Scientist: This site has an arginine beside a phenylalanine on one helix, a charge next to an oily ring. The target is a 4'-phosphopantetheinyl transferase family protein from an uncultured Acetatifactor species, possibly just one domain: MPFYFNLSHSGDYVLCAVSSAEIGTDIQQHCGKNVERLARRFFTEREAAALEQAGEERETRERLFYRLWARKEAYGKLTGKGIAAALEVDFLPGGTVSSPYGCSSGEVGGKRLLWEEYDSIAGYSIALCRYG

The starting nanobody, numbered sequentially, is: QVKLEESGGGLVQAGGSLRLSCAASERSLSTKDMAWFRQAPGAEREFVAVITSDGDFTYYADSVKGRFTISRDNAKVTVYLQMNNLKREDTAVYFCAVSRDNIRAILVGRIDYWGQGTQVTVSS

Backbone model:
């Protein structure tokens, strides 16, 4: 039986995901300044607009930025192609800035993706990505 | 005319350290995101690290995360790469890189200016 694992570390934490199928995982400490500028330079136009529309609170925008970043990193690890594979893809959770954490699904390039996201550690974003 | 000049390369034993520098000829590059790439013999040039113009954000390839640190001094228009715990797999020509666009362009390898490269060789 195949045995897959994936590691990520950020700040004070190390994350290890273990699965019988290919998996990507990422954990990101919320520590960026001016995440709106970074999103305009780094994310899709739709993702950057969602950050700007997420309300005036810096903490809310920071949380969405790192949530998107973690999803992109997890996908890049799942595919083995790094974050470049995710840069042109819109990874907005549930299509809105306020979608709940937990399990969800999506599609990229005709392949179904299964997401798991956690907000259990304050100041961190956690994402896992598998094929469906 | 933009010129990027790398220095600090050389021969080092595995487990050792080197610090690379890249000085830019134009002060306007102090407003640009800057990166390091590397190319091992027979391989494609690969991303190593990038730092935003204000120094507030850095990003690393998985293969070097935790061992390499990118930094910059905008007064000197210089970017650095501190390389610790070097491995044989780190042997490559290291290139300084700048994009006129954004960090996204750097990460996909769309670079406007490259340095000449500095050789790093890690011996066993």
């Amino acid at each position: 039986m195949p045995f897959y694992f994936n590691l990520s570390h950020s700040g004070d934490y190390v994350l290890c995901a273990v699965s019988s199928a290919e998996i990507g995982t990422d954990i990101q400490q919320h520590c960026g300044k001016n995440v709106e500028r970074l999103a305009r330079r780094f994310f899709t136009e739709r993702e950057a607009a969602a950050l700007e529309q997420a309300g005036e609170e810096r903490e809310t925008r920071e949380r969405l930025f790192y949530r998107l970043w973690a999803r992109k990193e997890a996908y890049g690890k799942l595919t083995g192609k790094g974050i470049a594979a995710a840069l042109e893809v819109d990874f907005l959770p549930g299509g809105t800035v306020s979608s709940p954490y937990g399990c969800s699904s999506g599609e990229v390039g005709g392949k179904r993706l299964l997401w798991e996201e956690y907000d259990s550690i304050a100041g961190y974003s956690i994402a896992l990505c598998r094929y469906g | 005319q933009v010129k990027l000049e790398e220095s600090g390369g050389g021969l080092v034993q595995a487990g050792g350290s080197l610090r690379l520098s890249c000085a830019a000829s134009e002060r306007s590059l102090s407003t640009k995101d800057m990166a390091w790439f590397r190319q091992a013999p027979g391989a494609e040039r690969e991303f190593v690290a990038v730092i935003t113009s204000d120094g507030d954000f850095t990003y690393y390839a998985d293969s070097v995360k935790g061992r390499f640190t990118i930094s910059r001094d905008n007064a000197k228009v210089t970017v650095y790469l501190q390389m610790n715990n070097l491995k044989r797999e780190d042997t490559a020509v290291y290139f300084c890189a700048v994009s006129r666009d954004n960090i996204r362009a750097i990460l996909v390898g769309r670079i406007d200016y490259w340095g000449q490269g500095t050789q790093v060789t890690v011996s066993s």

Colleague: The structures are predictions, and every binding outcome is computed from them rather than measured. That pair is the target's R41 and F42. Binder D33 forms a salt bridge with R41, while CDR2 and CDR3 supply most other contacts.

Scientist: Does the binder bind better with T52L and T58M in CDR2?

Colleague: Yes, better, as predicted, making this the current lead. Neither threonine had a steady contact. L52 now rests against target R41, plausibly on its carbon stem, while M58 stays unengaged. Framework K65 loses its hydrogen bond to target H9. Neither mutation is isolated.

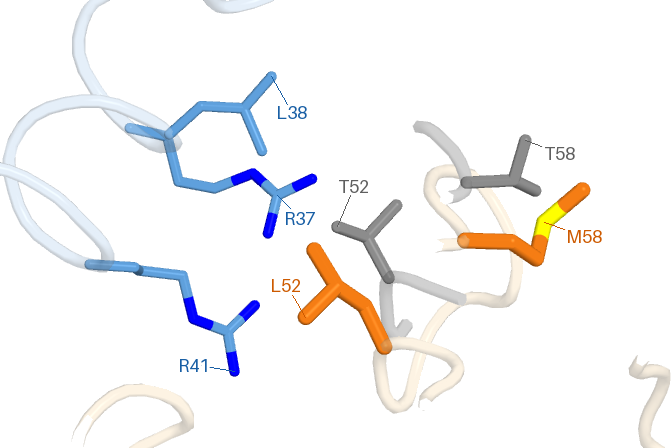
T52L and T58M near target R37, L38 and R41, with old side chains gray, new ones orange and target residues blue. Here and below, any dashes link polar atoms that lie close in one sampled model; only those that persist from model to model count as bonds in the text.

Scientist: What's the verdict on F57T in CDR2 with R104K in CDR3?

Colleague: Unfavourable, with far weaker predicted binding and no reliable pose. F57 lay against target L38, F42 and W69, a patch threonine may be too small to cover. R104's contacts included hydrogen bonds to the target backbone at F43 and L87 and a salt bridge with E88. Either mutation could be responsible.

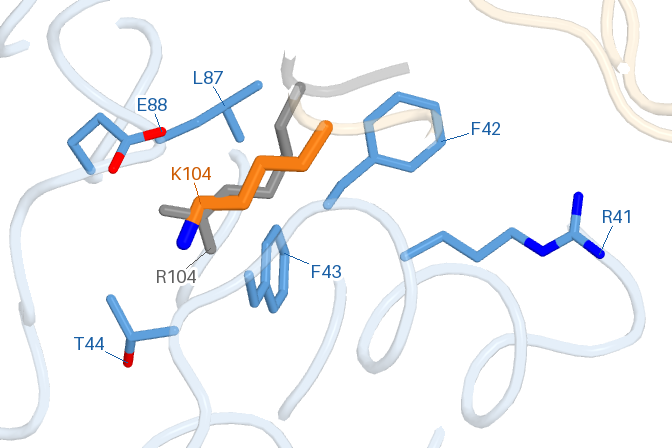
R104K beside target F42, F43, L87 and E88.

Scientist: What's the effect of N102G and V108L in CDR3?

Colleague: Positive, in the predictions, and both join the current lead. Position 102 has no steady contact either way. Unlike valine, the longer L108 reaches target A84, L87 and E88, which may explain the gain, though glycine could also help the loop bend.

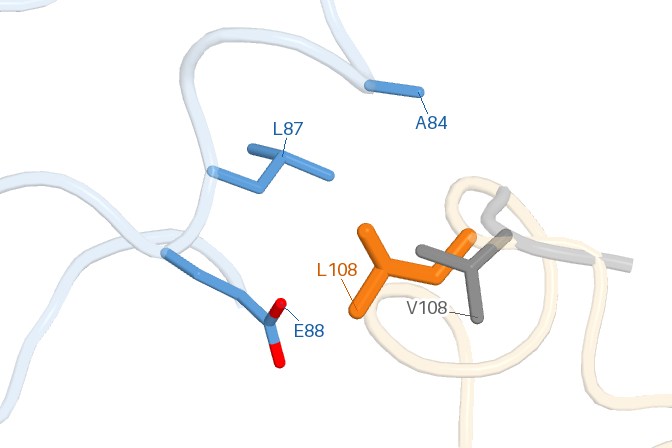
V108L with target A84, L87 and E88.

Scientist: Do D33Y in CDR1 and D54T in CDR2 improve binding?

Colleague: No, the prediction is far worse, with no dependable pose. D33 paired with target R41, and D54 with target R37. Neutral replacements cannot form those salt bridges, a likely reason.

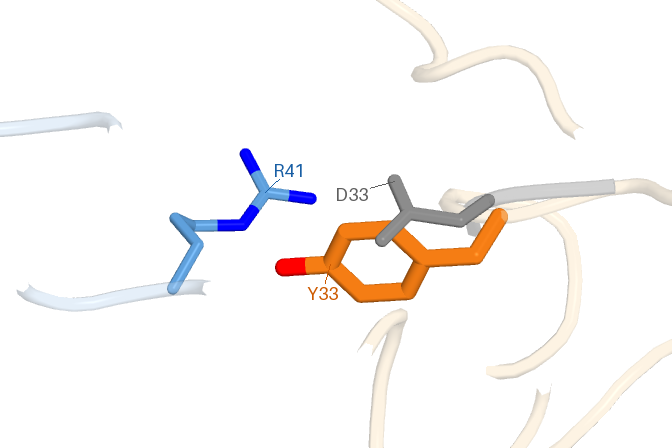
D33Y near target R41, with the variant laid onto the earlier pose.

Scientist: What's the verdict on Y59V in CDR2?

Colleague: Unfavourable, with weaker modelled binding. Tyrosine packed against target W69, E73 and I83 and hydrogen-bonded to E73. Valine touches F42 and W69 but lacks the reach and the hydroxyl. New contacts from binder F57 and D62 apparently don't compensate.

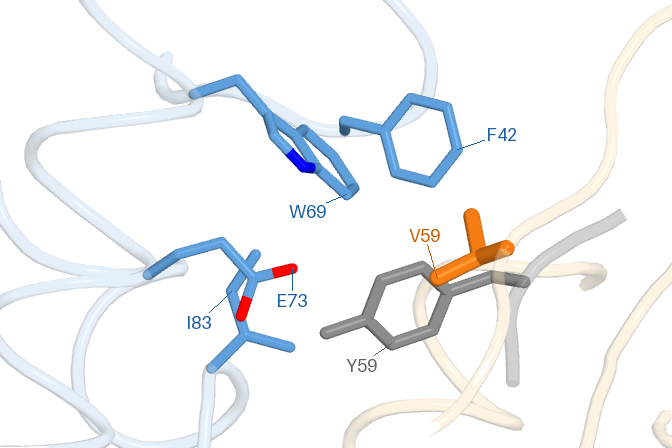
Y59V among target F42, W69, E73 and I83.

Scientist: And the effect of F57Y with Y59E?

Colleague: Strongly negative, as computed, and the pose is uncertain. F57 gains a hydroxyl at a hydrophobic patch, and Y59's hydrogen bond to target E73 gives way to an acid that could repel it. This trial can't separate the two.

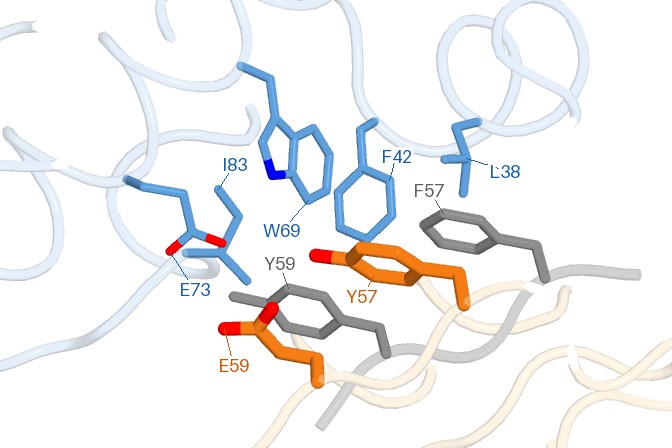
F57Y and Y59E with target L38, F42, W69, E73 and I83.

Scientist: Does it bind better with D33E?

Colleague: No, it's predicted to be worse. The salt bridge with target R41 survives, but binder L108 loses touch with target A84. Perhaps the longer acid nudges the binder out of place.

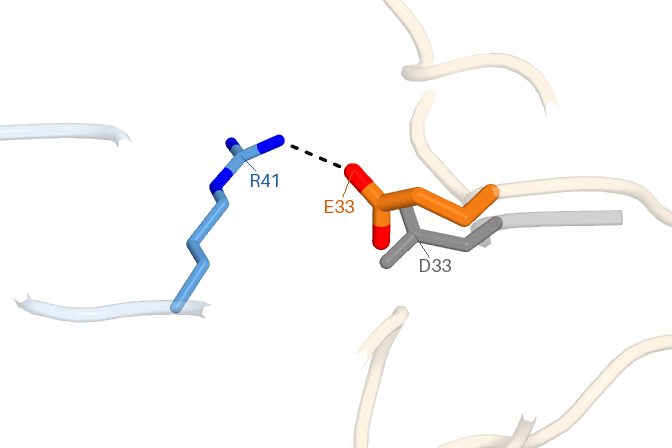
D33E beside target R41.

Scientist: What's the verdict on L52I with Y59N?

Colleague: Unfavourable, with much weaker binding expected. Position 52 moves from target R41 to L38. N59 keeps W69 and the hydrogen bond to E73, but no longer packs on E73 or I83, which binder L107 now touches. Alongside Y59V, this suggests the ring matters, though L52I may contribute.

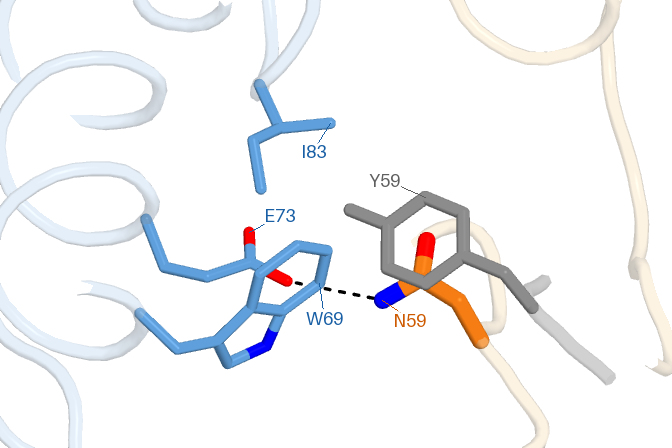
Y59N with target W69, E73 and I83.

Scientist: What's the effect of L52F and R104M?

Colleague: Sharply negative in the model, with no trustworthy pose. Phenylalanine may crowd target R41, where leucine fitted. Methionine cannot replace R104's hydrogen bond to the backbone of target L87.

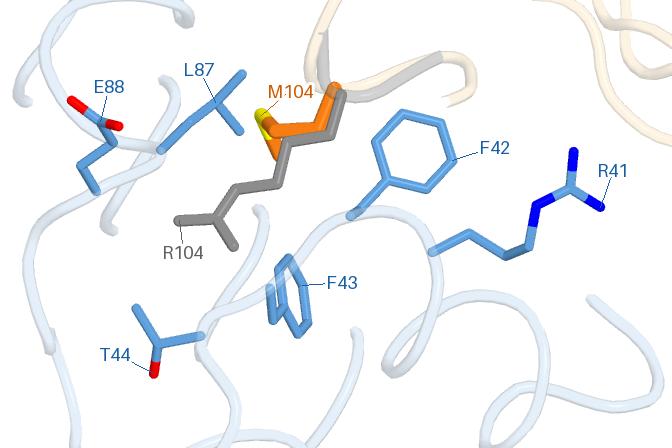
R104M near target F42, F43 and L87, with the variant laid onto the earlier pose.

Scientist: Does D33I improve binding?

Colleague: No, it's computed to be far worse, without a settled pose. Isoleucine cannot pair with target R41, so this lone mutation points to a need for the acid.

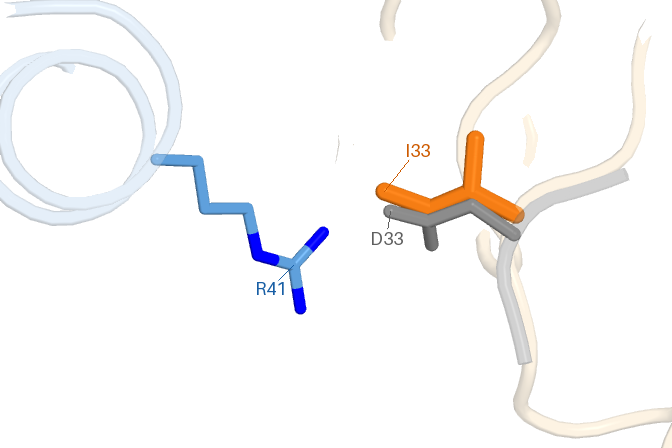
D33I beside target R41.

Scientist: What's the verdict on I103V in CDR3?

Colleague: Favourable: predicted binding improves, and it becomes the current lead. Valine packs against target R41 and F42 just as isoleucine did, while binder L108 loses target L87. The contacts don't explain the gain.

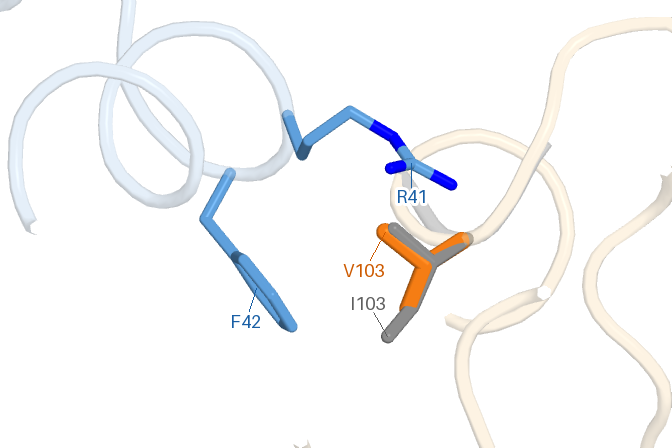
I103V against target R41 and F42.

Scientist: What's the effect of L52S with R104M?

Colleague: Strongly negative, by prediction, and the binder sits differently. The small serine loses leucine's contact with target R41. M104 leaves target F42 and L87, including the backbone hydrogen bond, for F65 and W69.

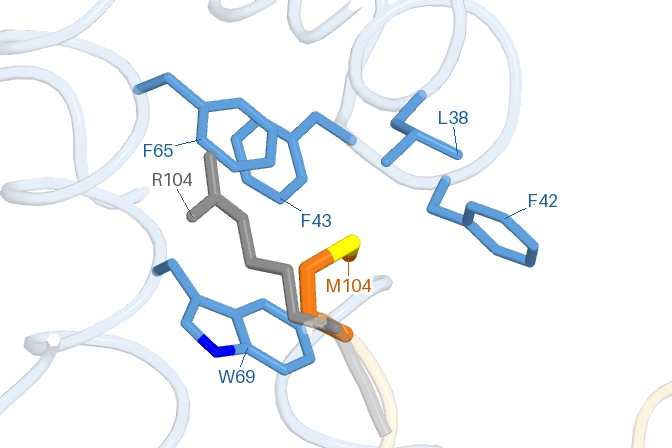
R104M with target F42, F65 and W69, the old binder laid onto the new pose.

Scientist: Does it bind better with D54E and R104K?

Colleague: Yes, better in the model, and both enter the current lead. D54 paired only with target R37, whereas the longer E54 bridges R37 and R41. Binder D56 also gains a salt bridge with R37. K104 keeps arginine's packing on target F42 and L87, but its backbone hydrogen bond moves from L87 to F43. Lysine is tolerated here, which casts suspicion on F57T earlier.

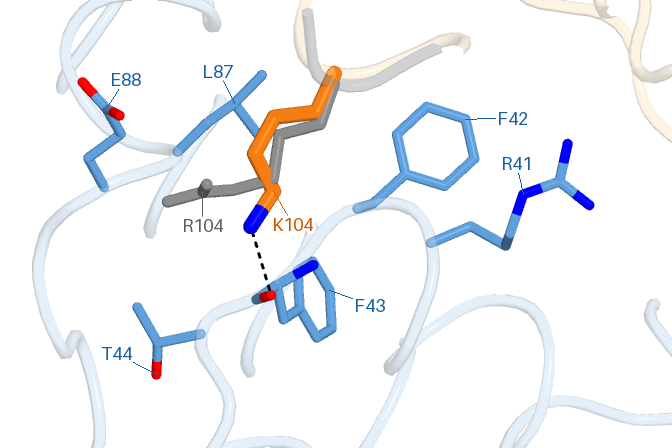
R104K with target F42, F43 and L87.

Scientist: What's the verdict on S53Y in CDR2 with K104D?

Colleague: Unfavourable, with far weaker computed binding. S53 only grazed target R41, and tyrosine finds no steady partner. D104 merely brushes R41, losing F42, L87 and the F43 hydrogen bond, probably because it is short and cannot donate one. Binder L52 and L108 also lose contacts.

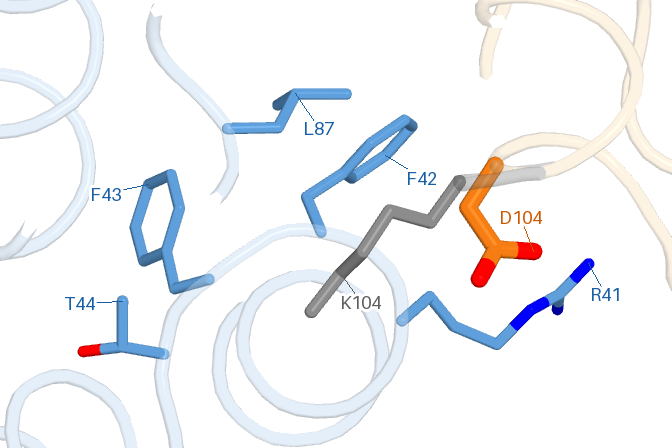
K104D near target R41, F42, F43 and L87.

Scientist: What's the effect of D56R in CDR2 with K104R?

Colleague: Negative, the predictions say. R56 gives up the salt bridge with target R37 and brings a like charge nearby. R104 packs on target R41 and F42 and hydrogen-bonds to L87's backbone instead of F43's. The charge reversal is plausible as the cause, but isn't isolated.

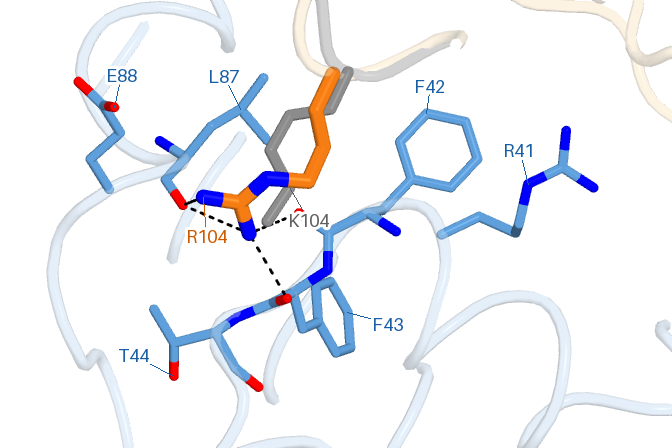
K104R with target R41, F42, F43 and L87.

Scientist: Does it bind better with V103I and K104R?

Colleague: No, worse, as modelled. R104 hydrogen-bonds to the target backbone at F42, F43 and L87, and binder L108 regains L87. But position 103 loses target R41, and both 104 and binder L52 stop packing on F42. Extra hydrogen bonds apparently don't guarantee a better fit.

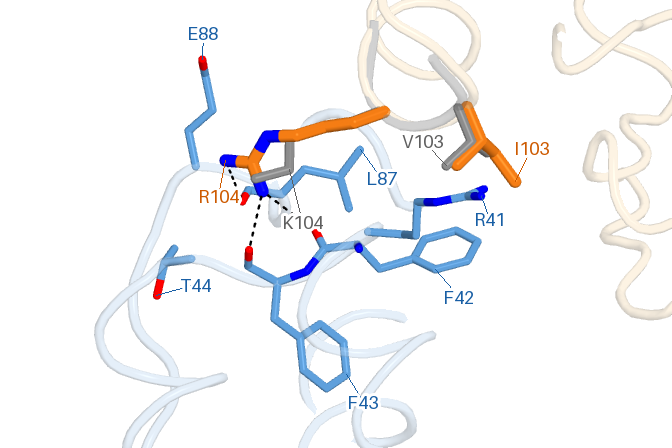
K104R and V103I with target R41, F42, F43 and L87.

Scientist: What's the verdict on E54K with L107F in CDR3?

Colleague: Unfavourable, with far weaker predicted binding. K54 loses the salt bridges to target R37 and R41, likely repelled by them. F107 adds target I83 and A84 to leucine's F42 and L87, and binder K104 gains a salt bridge with target E88. Yet binder L52 and V103 leave R41. The phenylalanine can't be judged separately.

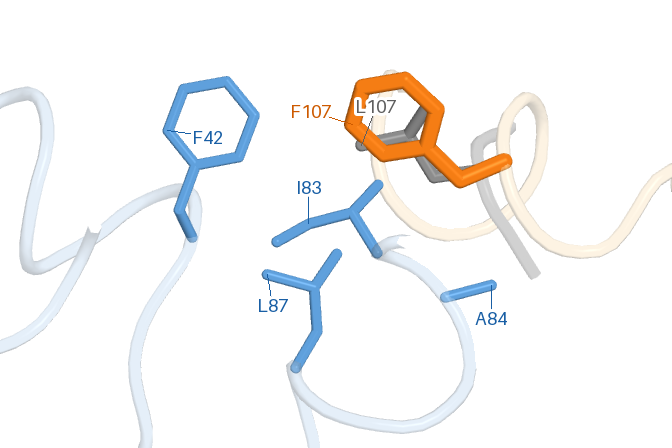
L107F among target F42, I83, A84 and L87.

Scientist: Which design comes out best overall?

Colleague: The one carrying T52L, D54E, T58M, N102G, I103V, R104K and V108L. It is predicted to bind far better than the start, with a confidently modelled interface: QVKLEESGGGLVQAGGSLRLSCAASERSLSTKDMAWFRQAPGAEREFVAVILSEGDFMYYADSVKGRFTISRDNAKVTVYLQMNNLKREDTAVYFCAVSRDGVKAILLGRIDYWGQGTQVTVSS

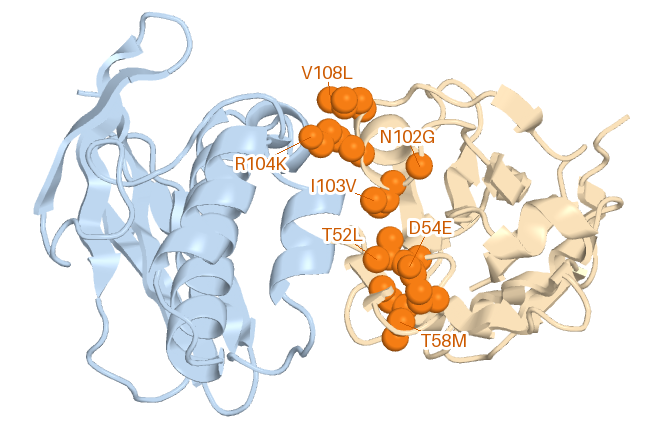
The final complex, with the target pale blue, the binder pale orange and side chains that differ from the start as orange spheres.

Scientist: So what does this target want from a binder?

Colleague: The predictions favour acids facing its R37 and R41: aspartate at binder positions 33 and 56, glutamate at 54. They favour aromatic rings over its W69, with F57 reaching L38 and F42, and Y59 hydrogen-bonding to E73. Moderately sized aliphatic side chains suit binder 52 and 103 against target R41 and F42, and 107 and 108 around F42, A84, L87 and E88. Position 104 suits a long, positive hydrogen-bond donor that reaches the target backbone, while binder R110 pairs with target E88.

They argue against removing or reversing those acids, lengthening D33, or giving up the ring at 59. Shrinking F57 and putting methionine or aspartate at 104 also look risky, though those mutations appear only in pairs.